# Shaping a nanobody against collagen XXI

The target is a domain of the human collagen XXI alpha-1 chain (UniProt Q96P44). The site spans several beta strands and nearby loops, mixing hydrophobic, polar and charged side chains.

Target sequence: GFDILLGLDVNKKVKKRIQLSPKKIKGYEVTSKVDLSELTSNVFPEGLPPSYVFVSTQRFKVKKIWDLWRILTIDGRPQIAVTLNGVDKILLFTTTSVINGSQVVTFANPQVKTLFDEGWHQIRLLVTEQDVTLYIDDQQIENKPLHPVLGILINGQTQIGKYSGKEETVQFDVQKLRIYCDP

Starting nanobody: EVQLVESGGGVVQPGGSLRLSCAASGFTFSDYQLYWYRQAAGIERELIASIYSGGSTNYVDSVKGRFTISRDNSENTMYLQMNSLRAEDTGLYYCARVEYDYVWGSYEYFDYWGQGTLVTVSS

The two are predicted to dock like this:
């Protein structure tokens, strides 16, 4: 698997730590002053397979639209993104598509609103060649179809914690951000 | 009002160098990725280099090793140092700020451009 926090040097860039328990690990308190970006070729040198699992554990107070994780093209357009829409309290998944270059899957099930209660939540996206399934806190929420995907271009940047469409860093707390490629 | 103003273009011989500047105003400069594009006569604008707010850079293959993009956030200015210029580098050079937003279940893209500065490479 890929540890996106490690790949973006979060342990070096983010000074503030969050102790989850007396004997246990730690999250990072990300402030608006850090830039959590890295060349995609350094993080995913062989790109991403068509099937993978995205897992993150975070809490946030942000009420705007922001990208928890995104992979941009060289000209700054999203190829992959996990977007938290704090206005409508929904989750969006963006990935590549043979049909129009990209596709956006919207998860608007009422249970998704739980993500926006300012508490810690785990997001899991199980991405296959044919669909994507959202889990929140180990509960399956929704399965939605995908059009066939393309591989990603690795000549842009991979980023976490950015307002959608901007380079401004979102203030949030994170303890896990990983990609699993094994079936 | 967003404004991007390019300068530093001119006429140079092949193998020569130029340094372009892009002065920005009307937005928080450090919050945005910035781009250099160029346009030869009769051809669509092409991306040549980008620079992210944290200073990381990307280049298209045709300019790698010859061009260097940089930014000075304290002066709200982006630069393009062009070395080893070739005839095919002739064109109008634009700086750009590209932005997207989520609207109605999809992304909507917004591009802000300068007026361009002309670079002519001829013997």
């Amino acid at each position: 698997g890929f540890d996106i926090l490690l790949g973006l040097d979060v342990n070096k860039k983010v000074k503030k730590r969050i102790q989850l328990s007396p004997k246990k690990i730690k999250g990072y308190e990300v402030t608006s002053k850090v830039d959590l970006s890295e060349l995609t070729s350094n993080v995913f040198p062989e790109g991403l397979p068509p099937s993978y699992v995205f897992v993150s554990t975070q809490r946030f107070k942000v009420k705007k639209i922001w990208d928890l994780w995104r992979i941009l093209t060289i000209d700054g357009r999203p190829q992959i993104a996990v977007t938290l829409n704090g206005v409508d309290k929904i989750l969006l998944f963006t990935t590549t598509s043979v049909i129009n270059g990209s596709q956006v899957v919207t998860f608007a099930n009422p249970q998704v609103k739980t993500l926006f209660d300012e508490g810690w939540h785990q997001i899991r996206l199980l991405v296959t060649e044919q669909d994507v399934t959202l889990y929140i806190d180990d509960q399956q929420i929704e399965n939605k179809p995908l059009h066939p995907v393309l591989g990603i271009l690795i000549n842009g940047q991979t980023q976490i914690g950015k307002y959608s469409g901007k380079e401004e860093t979102v203030q949030f707390d994170v303890q896990k951000l990983r990609i699993y490629c094994d079936p | 009002e967003v404004q991007l103003v390019e300068s530093g273009g001119g006429v140079v011989q092949p193998g020569g160098s130029l340094r372009l500047s892009c002065a920005a105003s009307g937005f928080t400069f450090s919050d945005y990725q910035l781009y250099w594009y160029r346009q030869a006569a009769g051809i669509e604008r092409e991306l040549i280099a980008s620079i992210y707010s944290g200073g990381s850079t990307n280049y298209v293959d045709s300019v790698k090793g010859r061009f260097t993009i940089s930014r000075d956030n304290s002066e709200n200015t982006m630069y393009l140092q062009m070395n080893s210029l070739r005839a095919e580098d002739t064109g109008l050079y634009y700086c750009a700020r590209v932005e997207y937003d989520y609207v109605w279940g999809s992304y909507e893209y917004f591009d802000y451009w300068g007026q361009g500065t002309l670079v002519t490479v001829s013997s």

All structures and binding effects here are model predictions, and experiments might show something different. Each round makes substitutions in the parent sequence, the best design up to that point. Residues are numbered sequentially along each chain, not by an antibody scheme.

## CDR1 and the neighbouring binding loops

Problem 1. What happens when the binder's Gln33 goes to Asn in CDR1 and Asn58 to Tyr in CDR2?

Solution. Predicted binding stays just as poor. Neither design settles into a reliable position on the target, so there are no contacts to interpret. The starting design remains the parent sequence.

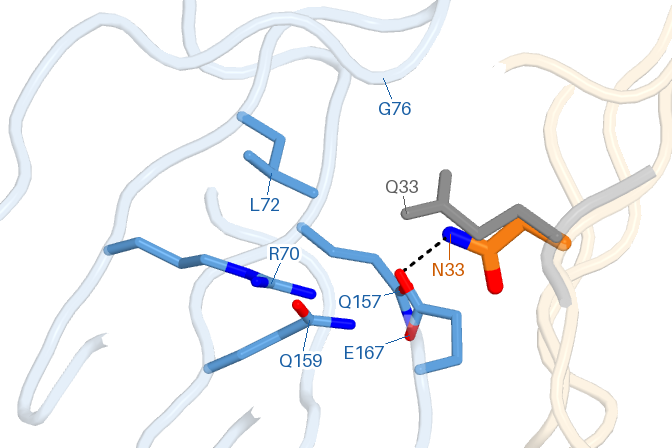
Gln33 to Asn near target Arg70, Gln157 and Glu167, with the old side chain gray, the new one orange and target residues blue. These views use one predicted model apiece and draw its polar contacts as dashes; some don't hold up in repeat predictions, and the text doesn't count them.

Problem 2. How does the binder respond to Asp31 to Arg and Gln33 to Ala, both in CDR1?

Solution. The pair is predicted to improve binding and is carried forward. One substitution reverses a charge and the other shortens a side chain, but the binder's placement remains uncertain, so contacts cannot explain the gain.

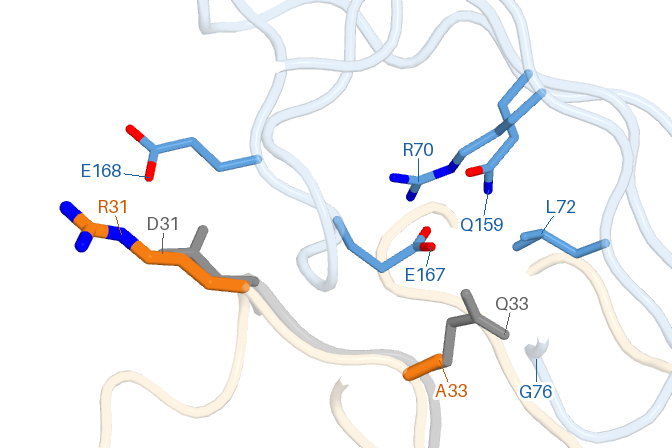
Asp31 to Arg and Gln33 to Ala, with target Arg70, Glu167 and Glu168.

Problem 3. What does Tyr100 to Leu do in CDR3?

Solution. It is predicted to impair binding and is dropped. Leucine lacks tyrosine's ring and hydroxyl. Either might matter, though neither structure is dependable enough to say which.

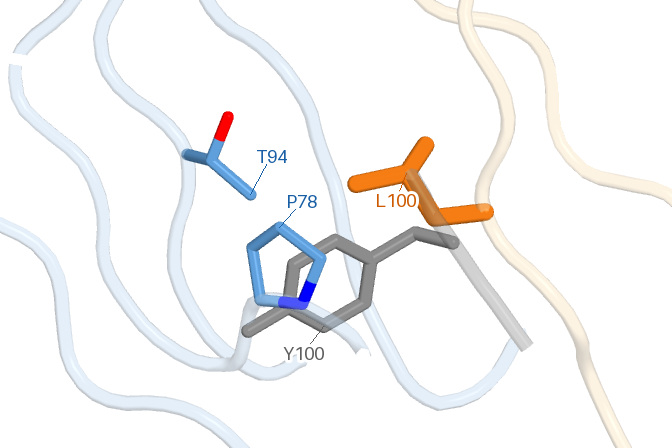
Tyr100 to Leu near target Pro78 and Thr94, with the old binder overlaid on the new pose.

Problem 4. What if Tyr100 to Leu comes with Gly54 to His in CDR2?

Solution. This combination is also predicted to impair binding, and the parent sequence stands. With placement still unresolved, the histidine's own effect is unknown.

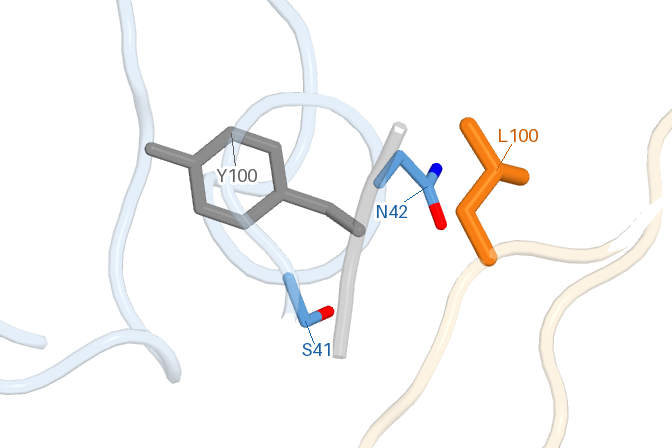
Tyr100 to Leu near target Ser41 and Asn42, with the old binder overlaid on the new pose.

Problem 5. What follows from Arg31 to Asp in CDR1 and Ser50 to Thr in CDR2?

Solution. Together they are predicted to improve binding, and both are kept. The binder now adopts a credible pose. Its Asp31 forms a backbone-to-backbone hydrogen bond with target Glu167, and its Thr50 bonds to the backbone of target Ile74. Asp31 also lies near the like charge of target Glu168, so simple charge matching does not explain the result.

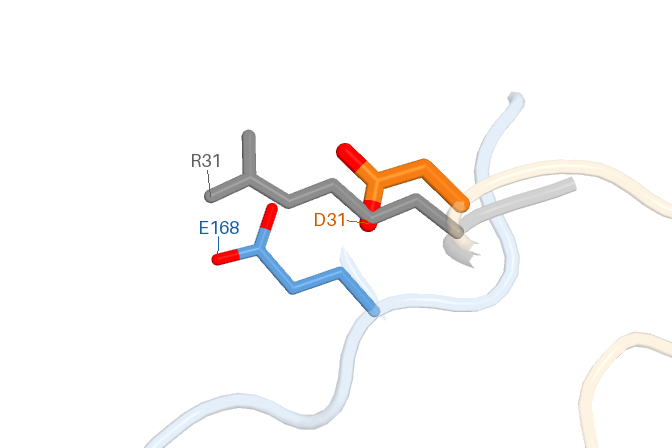
Arg31 to Asp beside target Glu168.

## CDR2, CDR3 and the target's strands

Problem 6. What is the effect of Thr50 to Ser in CDR2 with Tyr102 to Phe in CDR3?

Solution. The substitutions are predicted to improve binding slightly and enter the parent sequence. Ser50 retains a hydroxyl and the bond to target Ile74. Where Tyr102 rests against target Leu92, Phe102 reaches Val104 too, a plausible hydrophobic fit. Elsewhere, binder Tyr35 meets target Gly76, and binder Asn58 touches target Gly156 and hydrogen-bonds to Gln157, so the gain may be spread out.

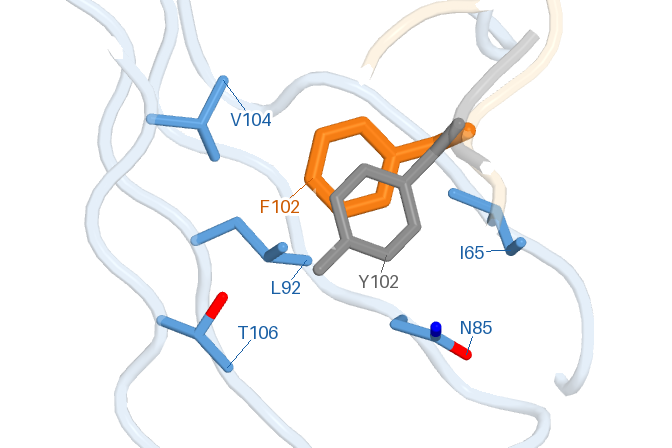
Tyr102 to Phe among target Ile65, Leu92 and Val104.

Problem 7. How do Ser56 to Arg in CDR2 and Phe102 to Tyr in CDR3 fare?

Solution. They are predicted to impair binding slightly, so neither stays. Arg56 trades serine's hydrogen bond to target Gln157 for packing there and a salt bridge with target Glu38, but approaches the target's positive Lys13. Tyr102 contacts target Ile65 and Leu92, leaving Val104, and binder Ser50 loses its bond to target Ile74. Such costs may outweigh both the salt bridge and a new bond from binder Tyr107 to target Thr83.

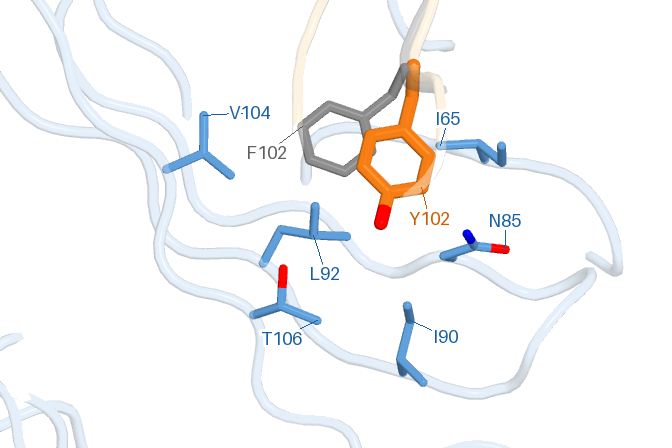
Phe102 to Tyr among target Ile65, Leu92 and Val104.

Problem 8. What comes of Tyr52 to Leu and Thr57 to His in CDR2, plus Tyr100 to Asp in CDR3?

Solution. This set is predicted to impair binding severely and is discarded. No reliable pose survives. In the parent sequence, Tyr52 lies against target Gln157 and Glu167, while Thr57 only grazes the target. Tyr100 hydrogen-bonds to target Asp67 and Arg70 and sits against Pro78, Ser164 and Gly165. Aspartate would remove that ring and could repel Asp67, although the other substitutions may share the blame.

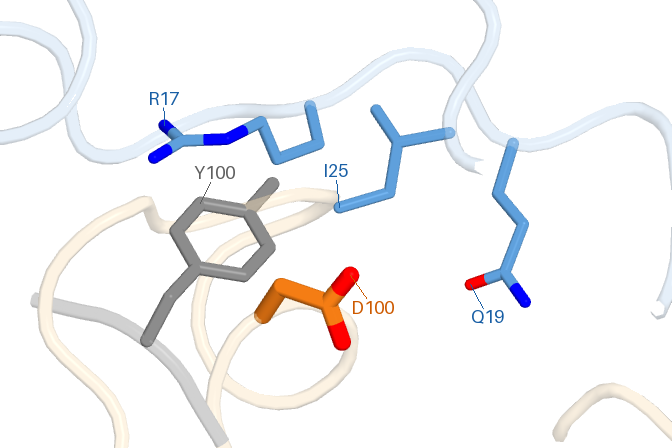
Tyr100 to Asp near target Arg17, Gln19 and Ile25, with the old binder overlaid on the new pose.

Problem 9. Within CDR3, what do Phe102 to Tyr, Trp104 to Ser and Tyr109 to Trp do?

Solution. The trio is predicted to improve binding and is carried forward. Tyr102 keeps phenylalanine's contacts with target Leu92 and Val104, adds Thr83 and Ser164, and hydrogen-bonds to Thr94. Binder position 109 shifts from target Arg77 and Pro78 to Gly76 and Arg77, where a broad indole may fit well. Binder position 104 has no lasting contact before or after. The gain comes despite lost hydrogen bonds from binder Ser50 and Ser56, and cannot be assigned to one substitution.

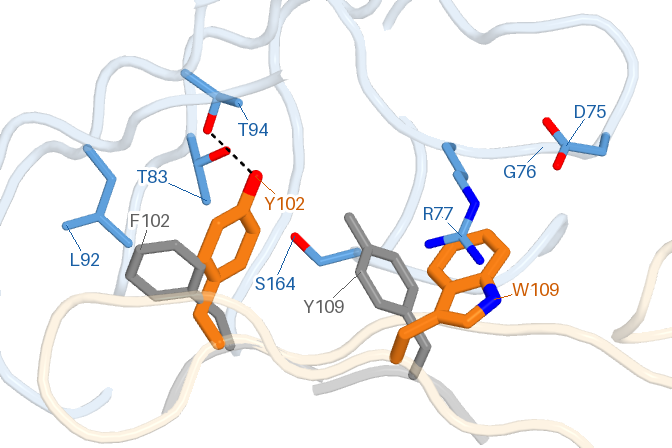
Phe102 to Tyr and Tyr109 to Trp, with target Gly76, Arg77, Leu92 and Thr94.

## CDR2 beside target Asn155 and Gln157

Problem 10. What results from Ser56 to His and Asn58 to Tyr in CDR2, with Val98 to Lys in CDR3?

Solution. These are predicted to impair binding greatly, leaving the parent sequence in place. The binder's placement becomes uncertain. In the parent, Asn58 touches target Ile74 and hydrogen-bonds to Gln157 and the Asn155 backbone, an arrangement a bulky tyrosine probably cannot reproduce. Ser56 and Val98 only brush the target, but larger replacements could also disturb the fit.

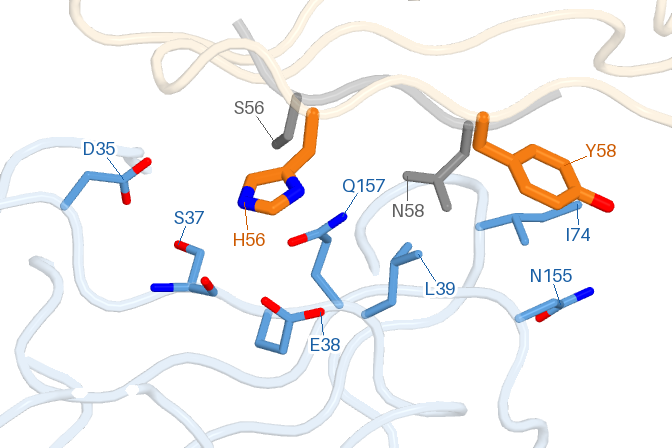
Asn58 to Tyr and Ser56 to His near target Ile74, Asn155 and Gln157.

Problem 11. How does Asn58 to Thr in CDR2 fare alongside Ser104 to Trp and Trp109 to Tyr in CDR3?

Solution. The combination is predicted to impair binding and is set aside. Thr58 still touches target Ile74 but loses asparagine's hydrogen bonds, perhaps for lack of reach. Tyr109 keeps target Arg77 and gives up Gly76, while Trp104 finds no stable partner. New bonds from binder Ser56 to target Gln157 and binder Tyr107 to target Thr94 apparently do not compensate.

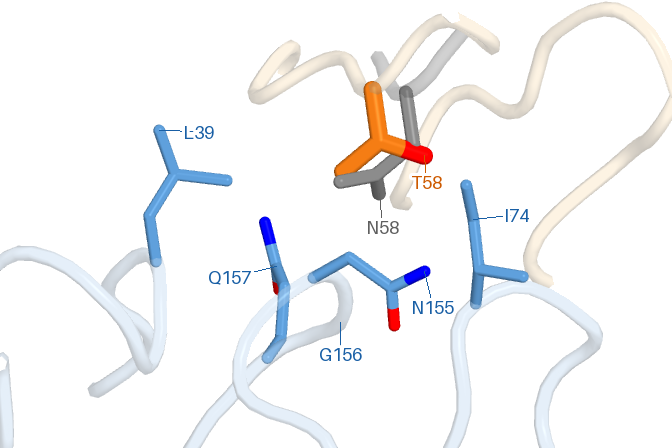
Asn58 to Thr near target Ile74, Asn155 and Gln157.

## CDR3 and the target loop around Arg77

Problem 12. What does Tyr107 to Asn do alone in CDR3?

Solution. This single substitution is predicted to impair binding sharply and is rejected. Tyr107 rests on target Pro78, and with asparagine the binder has no dependable pose. Aromatic rings pair well with proline, and this one may also support the shape of CDR3.

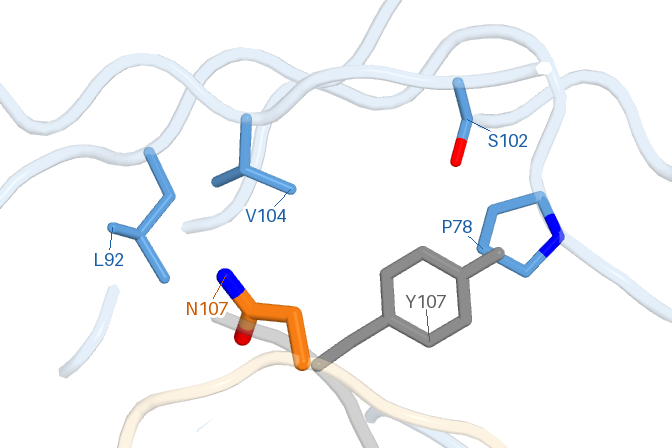
Tyr107 to Asn near target Pro78, Leu92 and Val104.

Problem 13. What happens with Ala33 to Ser in CDR1, Ser56 to Thr in CDR2 and Trp109 to Thr in CDR3?

Solution. Taken together, they are predicted to impair binding, and none is kept. Ala33's packing against target Glu167 fades to a glancing touch with serine, and binder Tyr52 loses Glu167 too. Position 56 still only skims target Gln157. Thr109 touches and hydrogen-bonds to target Arg77 but leaves Gly76, while binder Asp111 gains a salt bridge to Arg77. The added polar contacts seem not to repay the lost packing.

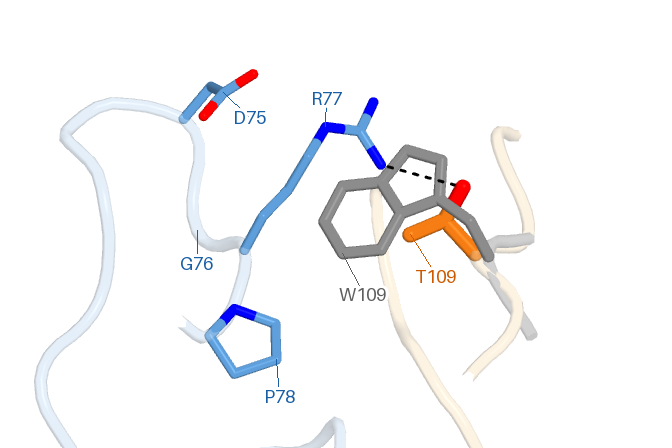
Trp109 to Thr beside target Gly76, Arg77 and Pro78.

Problem 14. What is the effect of Ser104 to Glu with Trp109 to Tyr in CDR3?

Solution. The pair is predicted to impair binding, so the parent sequence is retained. Glu104, like serine, makes no persistent contact, and Tyr109 again lacks tryptophan's contact with target Gly76. The hydrogen bond to target Thr94 passes from binder Tyr102 to Tyr107. The smaller ring at 109 is a plausible cause, though the new charge may contribute.

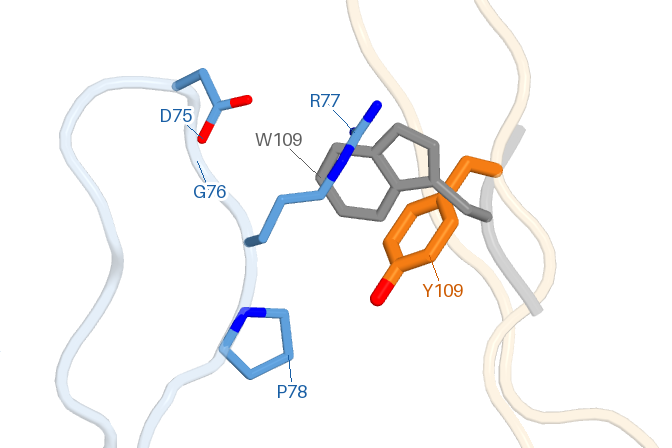
Trp109 to Tyr beside target Gly76, Arg77 and Pro78.

## The whole interface

The best design comes from round 9: EVQLVESGGGVVQPGGSLRLSCAASGFTFSDYALYWYRQAAGIERELIASIYSGGSTNYVDSVKGRFTISRDNSENTMYLQMNSLRAEDTGLYYCARVEYDYVSGSYEWFDYWGQGTLVTVSS

Its net substitutions are Gln33 to Ala, Trp104 to Ser and Tyr109 to Trp. Together they are predicted to improve binding greatly over the start, with moderate confidence in the modelled interface.

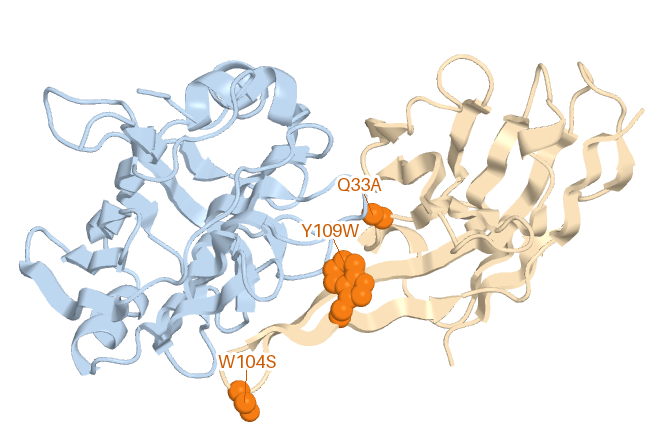
The final complex, with the target pale blue, the binder pale orange and side chains that differ from the start as orange spheres.

The predictions favor an aromatic CDR3. Binder Tyr100 bonds to target Asp67 and Arg70, Tyr107 rests on target Pro78, and Trp109 covers target Gly76 and Arg77. Single substitutions support those tyrosines, whereas the case for tryptophan rests on combined changes. At binder position 102, either Phe or Tyr can cover target Leu92 and Val104.

In the other loops, the predictions favor a small Ala33 and an aromatic Tyr52 against target Glu167, a backbone bond from position 31 to that same residue, and the amide of Asn58 beside target Asn155 and Gln157. They argue against removing the rings at binder positions 100 and 107, shrinking 109, or enlarging 56, 58 and 98 together. They also caution against gaining a salt bridge at the expense of existing packing.